# Nanobody substitutions against an Araneoidea Ig-like domain

The target is an Ig-like domain-containing protein from Araneoidea.

Target sequence: MKTVQFECEAKGSRPPAIISWRKGSYKLKNAETRVSAQGNVTTSTLTITATSDDNGKFLYCQADNPAIPGSAIEDGWKLDVHCR

Starting nanobody, numbered sequentially: QVQLVESGGGLVQAGGSLRLSCAASGNLYNIHSVGWYRQTPGSQRELVATISDAKYLGAGNTNYVDSVKGRFTISGDNAKNTVYLQMSSLKPEDTAVYYCNLKQSPEGRFMRISYWGQGTQVTVSS

A model of the two together, with the target as the first chain:
Amino acid sequence: MKTVQFECEAKGSRPPAIISWRKGSYKLKNAETRVSAQGNVTTSTLTITATSDDNGKFLYCQADNPAIPGSAIEDGWKLDVHCR
Amino acid sequence: QVQLVESGGGLVQAGGSLRLSCAASGNLYNIHSVGWYRQTPGSQRELVATISDAKYLGAGNTNYVDSVKGRFTISGDNAKNTVYLQMSSLKPEDTAVYYCNLKQSPEGRFMRISYWGQGTQVTVSS
Repeated sequence: MKTVQFECEAKGSRPPAIISWRKGSYKLKNAETRVSAQGNVTTSTLTITATSDDNGKFLYCQADNPAIPGSAIEDGWKLDVHCR
Repeated sequence: QVQLVESGGGLVQAGGSLRLSCAASGNLYNIHSVGWYRQTPGSQRELVATISDAKYLGAGNTNYVDSVKGRFTISGDNAKNTVYLQMSSLKPEDTAVYYCNLKQSPEGRFMRISYWGQGTQVTVSS
């Protein structure tokens, strides 16, 4: 059982981007979000406890400008979890 | 997988100097940034210094929190997989646990994985 920290960063969004996380199709809720003092950089930090059942699944983050429909962009990371 | 081990902390008088080291091991590919953070009990970790946009460990653009500018220098030695924080003109308010951080992200991605060391205590006496 291993604690792993991920970050997503969205630059240049006004209003600040909304960042959400999912593992496969399952939405995750336990992220911390910071917005820069100038309001143009949003950083979301997610800490997960990865198990062997997570091996090979993808963790995604999505950054969305709430004022622009259809603006969402997404990045993904394949989880590599080995029992040790 | 990346492991980070800090060393070099200790007790030092105000006005003194100390050099922290962070030895990195494991798969050191796609380094996005390395840095030093510090934390006092009851507070969140705060940034002290970073090197970002690195091609190698220790190469890239440096950034410092205002309270340490001119007193602290972050650097790295890629051959030794080690990041340093040279601290000078130390003040009692610099007392904290100092943590090394390394972030990996393939170029062009906005998602990154973050690794932390165990921390090393720095105590600055009056």

All structures and binding effects here are computed, and however plausible they look, none has been measured.

## 1. R109L/F110D/R112Q

All three positions lie in the binder's CDR3. R109 forms a salt bridge with target D75, F110 rests against target C8, C61, I73 and their neighbours, and R112 forms salt bridges with target E7 and E9.

The R109L/F110D/R112Q form is predicted to grip the target far less tightly than the starting design. It has no reliable modelled pose. Removing positive charges and adding a negative one probably suits this acidic surface poorly, though the individual effects can't be separated.

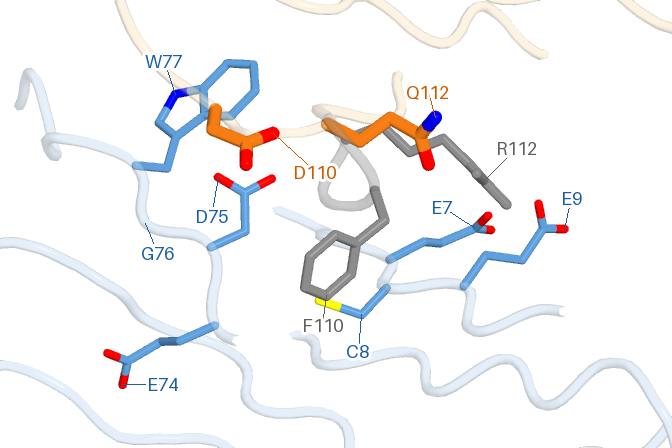
F110D and R112Q laid onto the earlier pose near target E7, C8, E9 and D75, with old side chains gray, new ones orange and target residues blue. Only one of the repeated predictions is pictured each time, with dashes for its possible hydrogen bonds; the text counts only contacts that most of the models share.

## 2. M111Q/R112E/I113T

Binder M111 sits among target F6, W21, L59 and W77, I113 touches target V4, F6 and W77, and R112 pairs with the target glutamates.

This mutant's affinity probably sinks far below that of the working design, still the starting sequence. No convincing complex emerges. Polar side chains facing a hydrophobic patch and a glutamate facing other glutamates are both plausible causes.

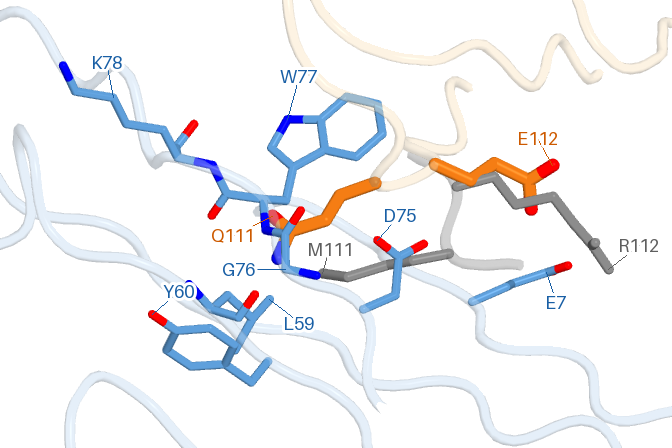
M111Q and R112E laid onto the earlier pose near target E7, L59, D75 and W77.

## 3. F110M

Binder F110 contacts target C8, E9, C61, I73, E74 and D75, and its backbone hydrogen-bonds to E9 and D75.

The complex with the F110M mutant is predicted to bind more tightly, so this becomes the working design. Methionine keeps the backbone bonds and nearly all the packing. Its flexible chain may fit better than a rigid ring, although the contacts show no obvious gain.

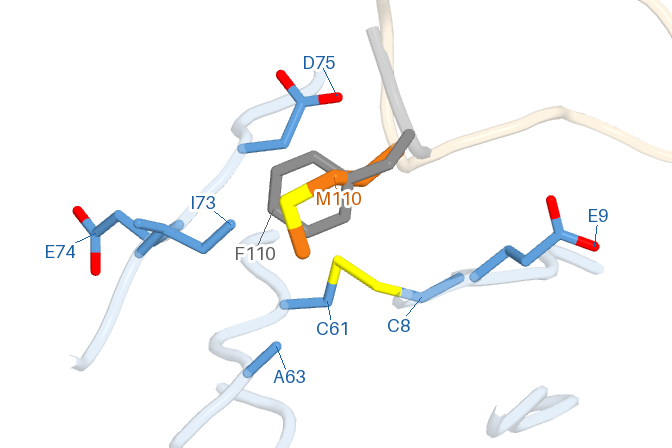
F110M beside target C8, C61, I73 and D75.

## 4. K103N

Binder K103, also in CDR3, lies against target E7 and forms a salt bridge with it.

Following K103N, the complex shows severely impaired binding in the prediction. Asparagine only grazes E7, probably because it is too short, and it has no charge to sustain the salt bridge.

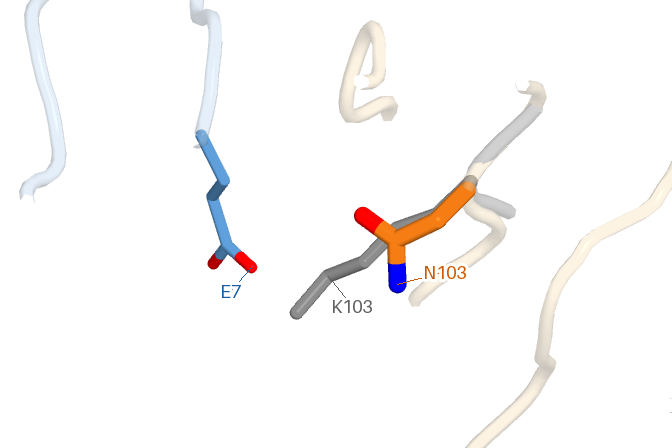
K103N beside target E7.

## 5. M110A

Binder M110 occupies the site lined by target C8, C61 and I73.

The M110A form is expected to grip the target far less tightly. Alanine keeps the backbone bonds to target E9 and D75 but loses the side-chain packing, while binder M111 trades target C8 for Y60. Backbone bonding apparently isn't enough when the site is left unfilled.

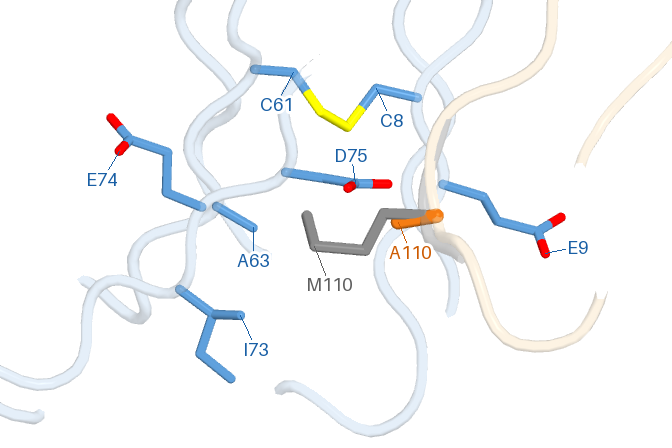
M110A near target C8, E9, C61 and I73.

## 6. R112K

Binder R112 lies against target E7 and E9, forms salt bridges with both and makes a backbone hydrogen bond with E7.

The R112K mutant's affinity probably falls well below the working design's. Lysine retains the backbone bond and the E9 salt bridge, but loses the E7 salt bridge and the packing. Arginine's broad guanidinium group seems able to span both glutamates in a way that a single amino group can't.

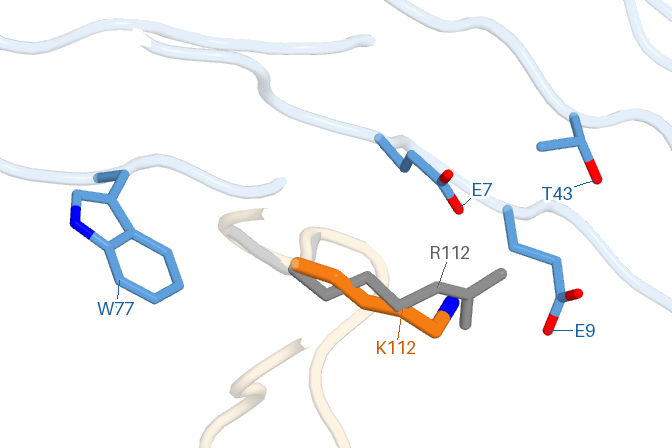
R112K beside target E7 and E9.

## 7. Q104F/R109Q/R112S

Binder Q104 only brushes target W77, while R109 pairs with target D75 and R112 with target E7 and E9.

The complex with this mutant is predicted to bind far less tightly than the working design. Its pose is too uncertain to read contacts from. Losing both arginines is a likely cause, but the added phenylalanine could also contribute.

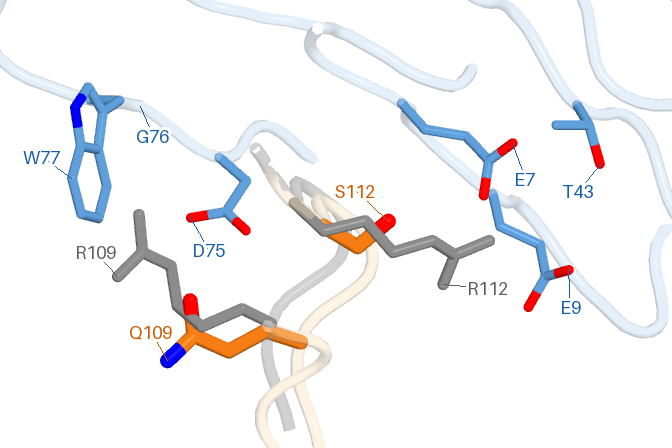
R109Q and R112S near target E7, E9 and D75.

## 8. P106K/R112A/I113N

Binder P106 leans on target W77, R112 bridges target E7 and E9, and I113 covers target V4, F6 and W77.

Following P106K/R112A/I113N, computed binding is badly impaired, and the binder finds no dependable placement. The mutant gives up salt bridges, a hydrophobic side chain and proline's rigidity together, and any of these could matter.

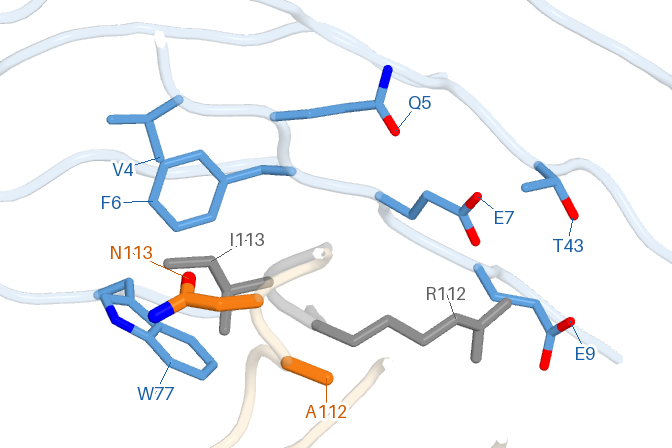
R112A and I113N laid onto the earlier pose near target V4, F6, E7, E9 and W77.

## 9. K103M

Binder K103 again starts out in a salt bridge with target E7.

The K103M form is predicted to hold the target far less tightly, with no trustworthy pose. Methionine has much of lysine's length but no charge. Taken with K103N, this suggests that the charge is what counts here.

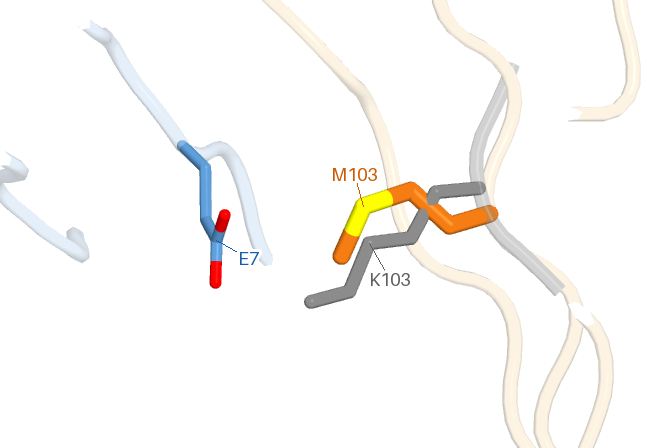
K103M near target E7.

## 10. M110Y/R112Y/S114R

Binder M110 fills the site by target C8 and C61, R112 pairs with target E7 and E9, and S114 hydrogen-bonds to target Q5.

This mutant's affinity probably drops far below the working design's. The prediction settles on no clear binding mode. Lost salt bridges or crowding by the bulkier residues could explain it, but no substitution can be singled out.

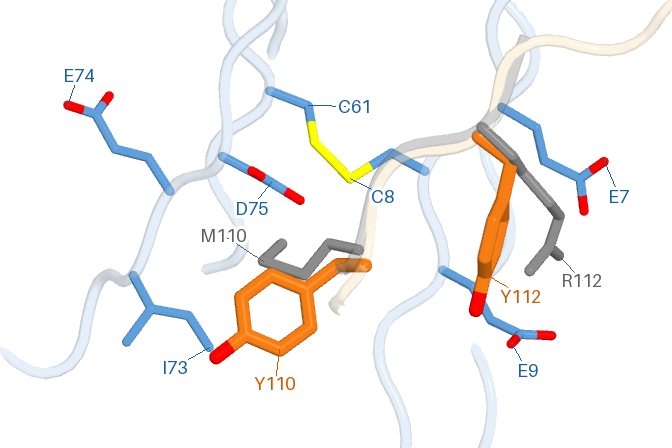
M110Y and R112Y near target E7, C8, E9 and C61.

## 11. R109W

Binder R109 lies against target D75, forms a salt bridge with it and hydrogen-bonds to the backbone of target G76.

The complex with the R109W mutant is expected to bind less tightly. Tryptophan rests against target W77 instead, and binder M111 loses its contact with target C8 and its backbone bond to D75. The aromatic contact apparently can't repay the lost polar interactions.

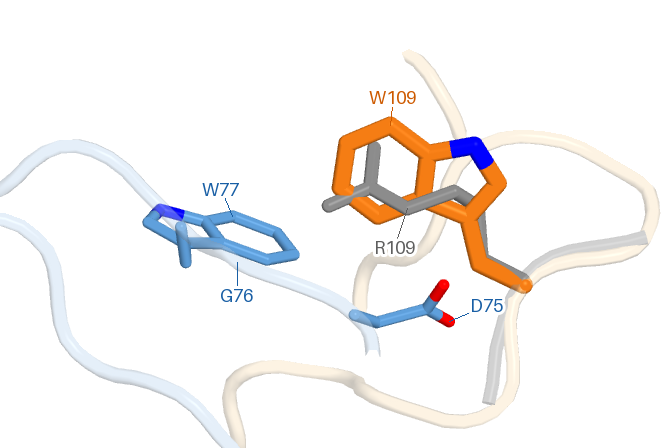
R109W near target D75, G76 and W77.

## 12. S114I

Binder S114 touches target Q5 and hydrogen-bonds to it through both side chain and backbone.

Following S114I, the complex shows improved predicted binding, and the substitution joins F110M in the working design. Isoleucine keeps the backbone bond and extends its contacts to target F6 and E7, with small packing shifts elsewhere in CDR3. Covering more of this strand seems worth more than serine's side-chain bond.

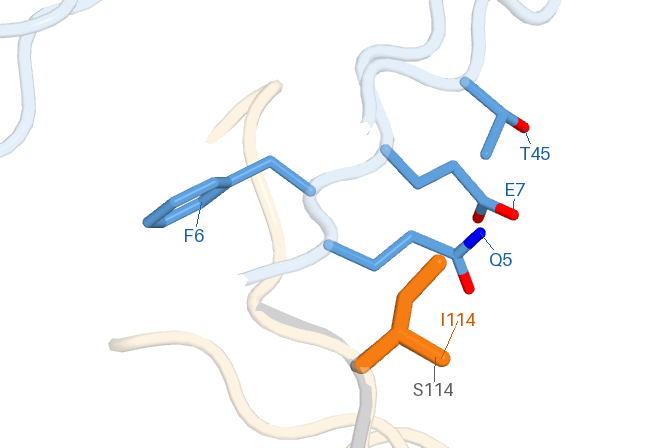
S114I beside target Q5, F6 and E7.

## 13. R109L

Binder R109 still engages target D75 and the G76 backbone, and this time it alone changes to leucine.

The R109L form is predicted to grip the target less tightly. The position is left with only a hydrogen bond from its backbone to D75. Together with R109W, this suggests that the side chain should offer D75 a polar partner.

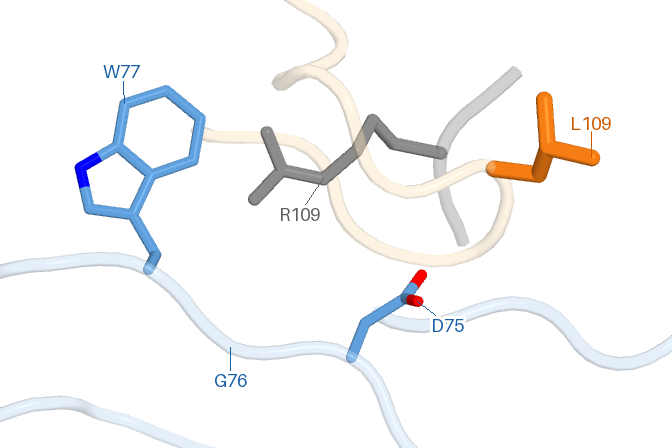
R109L near target D75 and G76.

## 14. S105G/R109H/M111I

Binder S105 skims target W77, R109 pairs with target D75, and M111 contacts a broad patch including target F6, W21, L59, Y60, C61 and W77.

This mutant's affinity probably rises above the working design's, and all three substitutions are carried forward. H109 touches and hydrogen-bonds to D75, so a salt bridge there appears dispensable. I111 keeps W21, C61 and W77 but no longer reaches F6, L59 or Y60. Binder M110 picks up target E9 and E74, while P106 leaves W77. G105 remains marginal to the interface and may let the loop relax, but this mutant can't show which change helps.

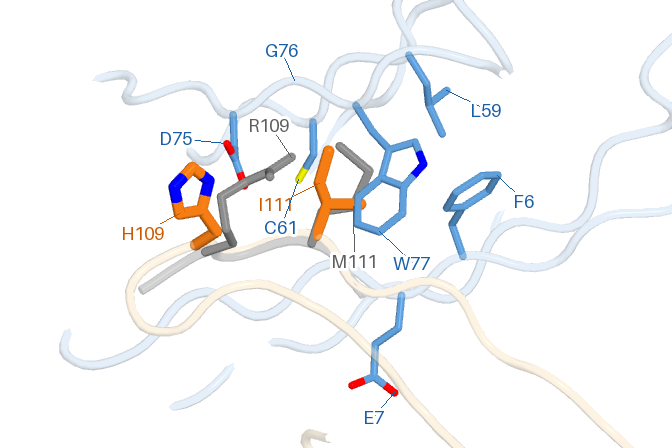
M111I and R109H near target F6, C61, D75 and W77.

## 15. Q104A/I111P/R112V

Binder Q104 is at the fringe of target W77. I111 contacts target W21, C61 and W77, with a backbone bond to D75, and R112 bridges target E7 and E9.

The complex with this mutant is predicted to bind less tightly than the working design. A104 makes no lasting contact, P111 shifts its backbone bond to W77, and V112 touches E7 without any salt bridge. Binder M110 exchanges its backbone bond with E9 for one with target G76. New contacts from binder Y29 and P106 to W77 apparently don't offset the lost charge and rearranged loop.

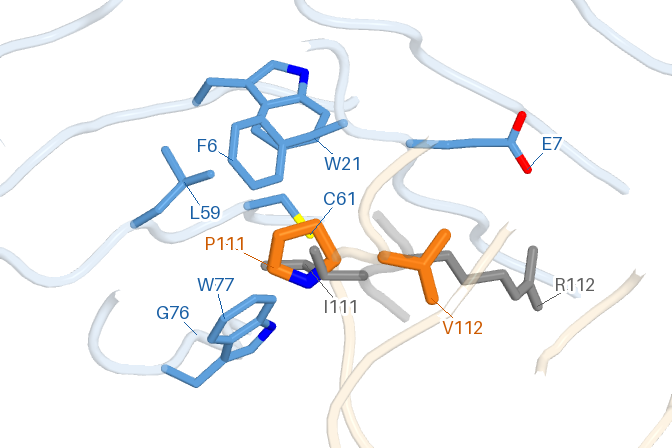
I111P and R112V near target F6, E7, W21 and W77.

## 16. I111M

Binder I111 sits against target W21, C61, D75, G76 and W77. This substitution restores the original methionine.

Following I111M, computed binding is essentially unchanged, and the working design keeps isoleucine. Methionine regains target F6, L59 and Y60, so wider contact need not mean tighter predicted binding. The gain in mutant 14 therefore probably comes from S105G, R109H or both.

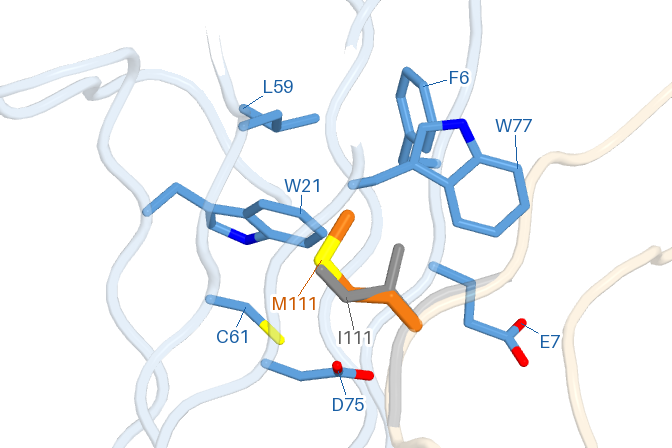
I111M among target F6, W21, L59, C61 and W77.

## 17. R112M

Binder R112 forms salt bridges with target E7 and E9 and a backbone bond with E7.

The R112M form is expected to grip the target less tightly. Methionine keeps the backbone bond and lies against E7, but the salt bridges are gone, which is the likely cost. The contacts don't fully explain why lysine, in an earlier background, fares worse despite keeping the charge.

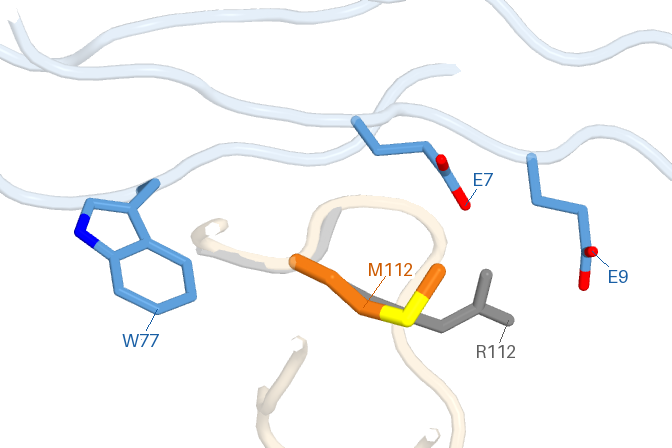
R112M beside target E7 and E9.

## 18. I114L

Binder I114 covers target Q5, F6 and E7, with a backbone bond to Q5.

The I114L mutant's affinity probably stays level with the working design's, and isoleucine is retained. Leucine makes the same contacts, suggesting that hydrophobic bulk matters more here than exact branching.

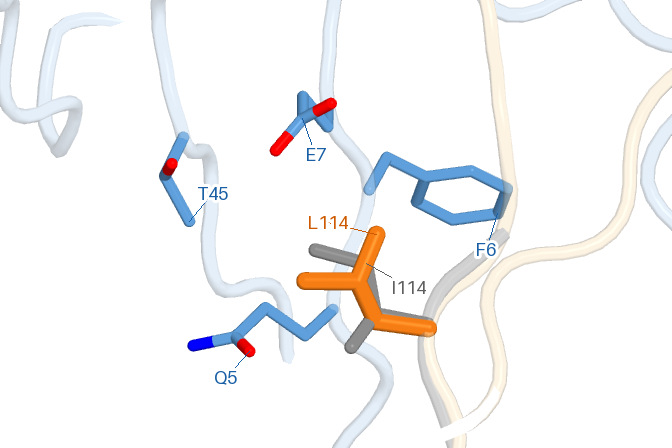
I114L beside target Q5, F6 and E7.

## 19. M110K

Binder M110 contacts target C8, E9, C61, I73, E74 and D75.

The complex with the M110K mutant is predicted to bind far less tightly. Lysine keeps the backbone bonds and still touches C8 and D75, but loses the other packing and forms no salt bridge. Despite the acidic neighbours, the site itself seems too hydrophobic for a charge.

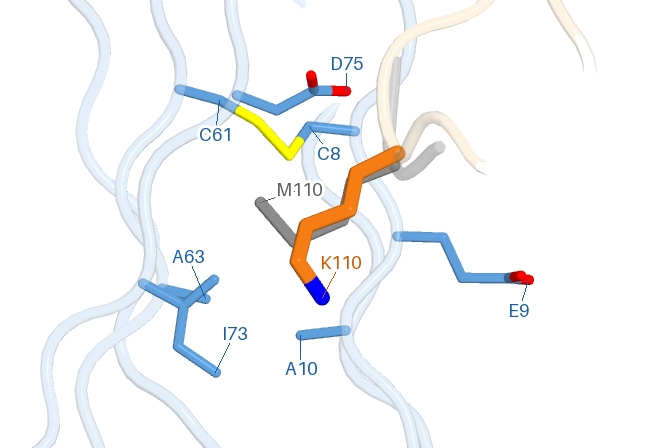
M110K near target C8, C61, I73 and D75.

## What the predictions favor

The best design overall is mutant 14, carrying S105G/R109H/F110M/M111I/S114I. It is predicted to bind far more tightly than the starting nanobody, with a confidently modelled interface.

Final sequence: QVQLVESGGGLVQAGGSLRLSCAASGNLYNIHSVGWYRQTPGSQRELVATISDAKYLGAGNTNYVDSVKGRFTISGDNAKNTVYLQMSSLKPEDTAVYYCNLKQGPEGHMIRIIYWGQGTQVTVSS

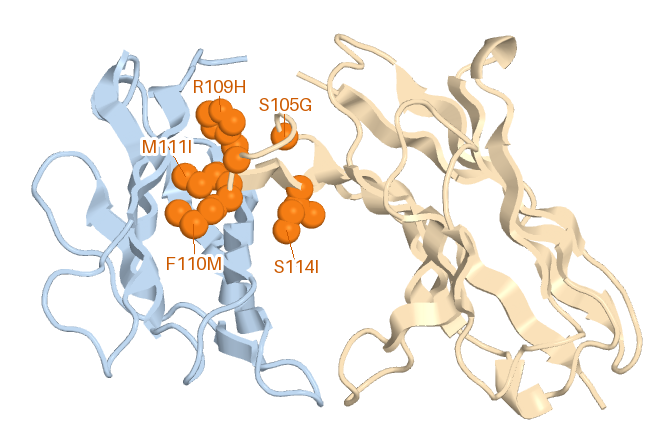
The final complex, with the target pale blue, the binder pale orange and side chains that differ from the start as orange spheres.

CDR3 carries almost the whole interface, with the backbone of binder positions 110, 112 and 114 hydrogen-bonded along the target strand at E9, E7 and Q5. Framework residues Q1 and W116 add bonds to target K2 and Q5.

The predictions favor lysine at binder 103 and arginine at 112 to meet target E7 and E9. At 109 they favor a hydrogen-bond donor for target D75, such as histidine or arginine.

The other main binder positions suit hydrophobic side chains: methionine at 110 against target C8, C61 and I73, isoleucine or methionine at 111 by target W21 and W77, and isoleucine or leucine at 114. Binder I113 covers target V4, F6 and W77 and looks worth keeping, though it is never changed alone.

The predictions argue against neutralizing K103, replacing R112 even with lysine, putting leucine or tryptophan at 109, and making 110 small or charged.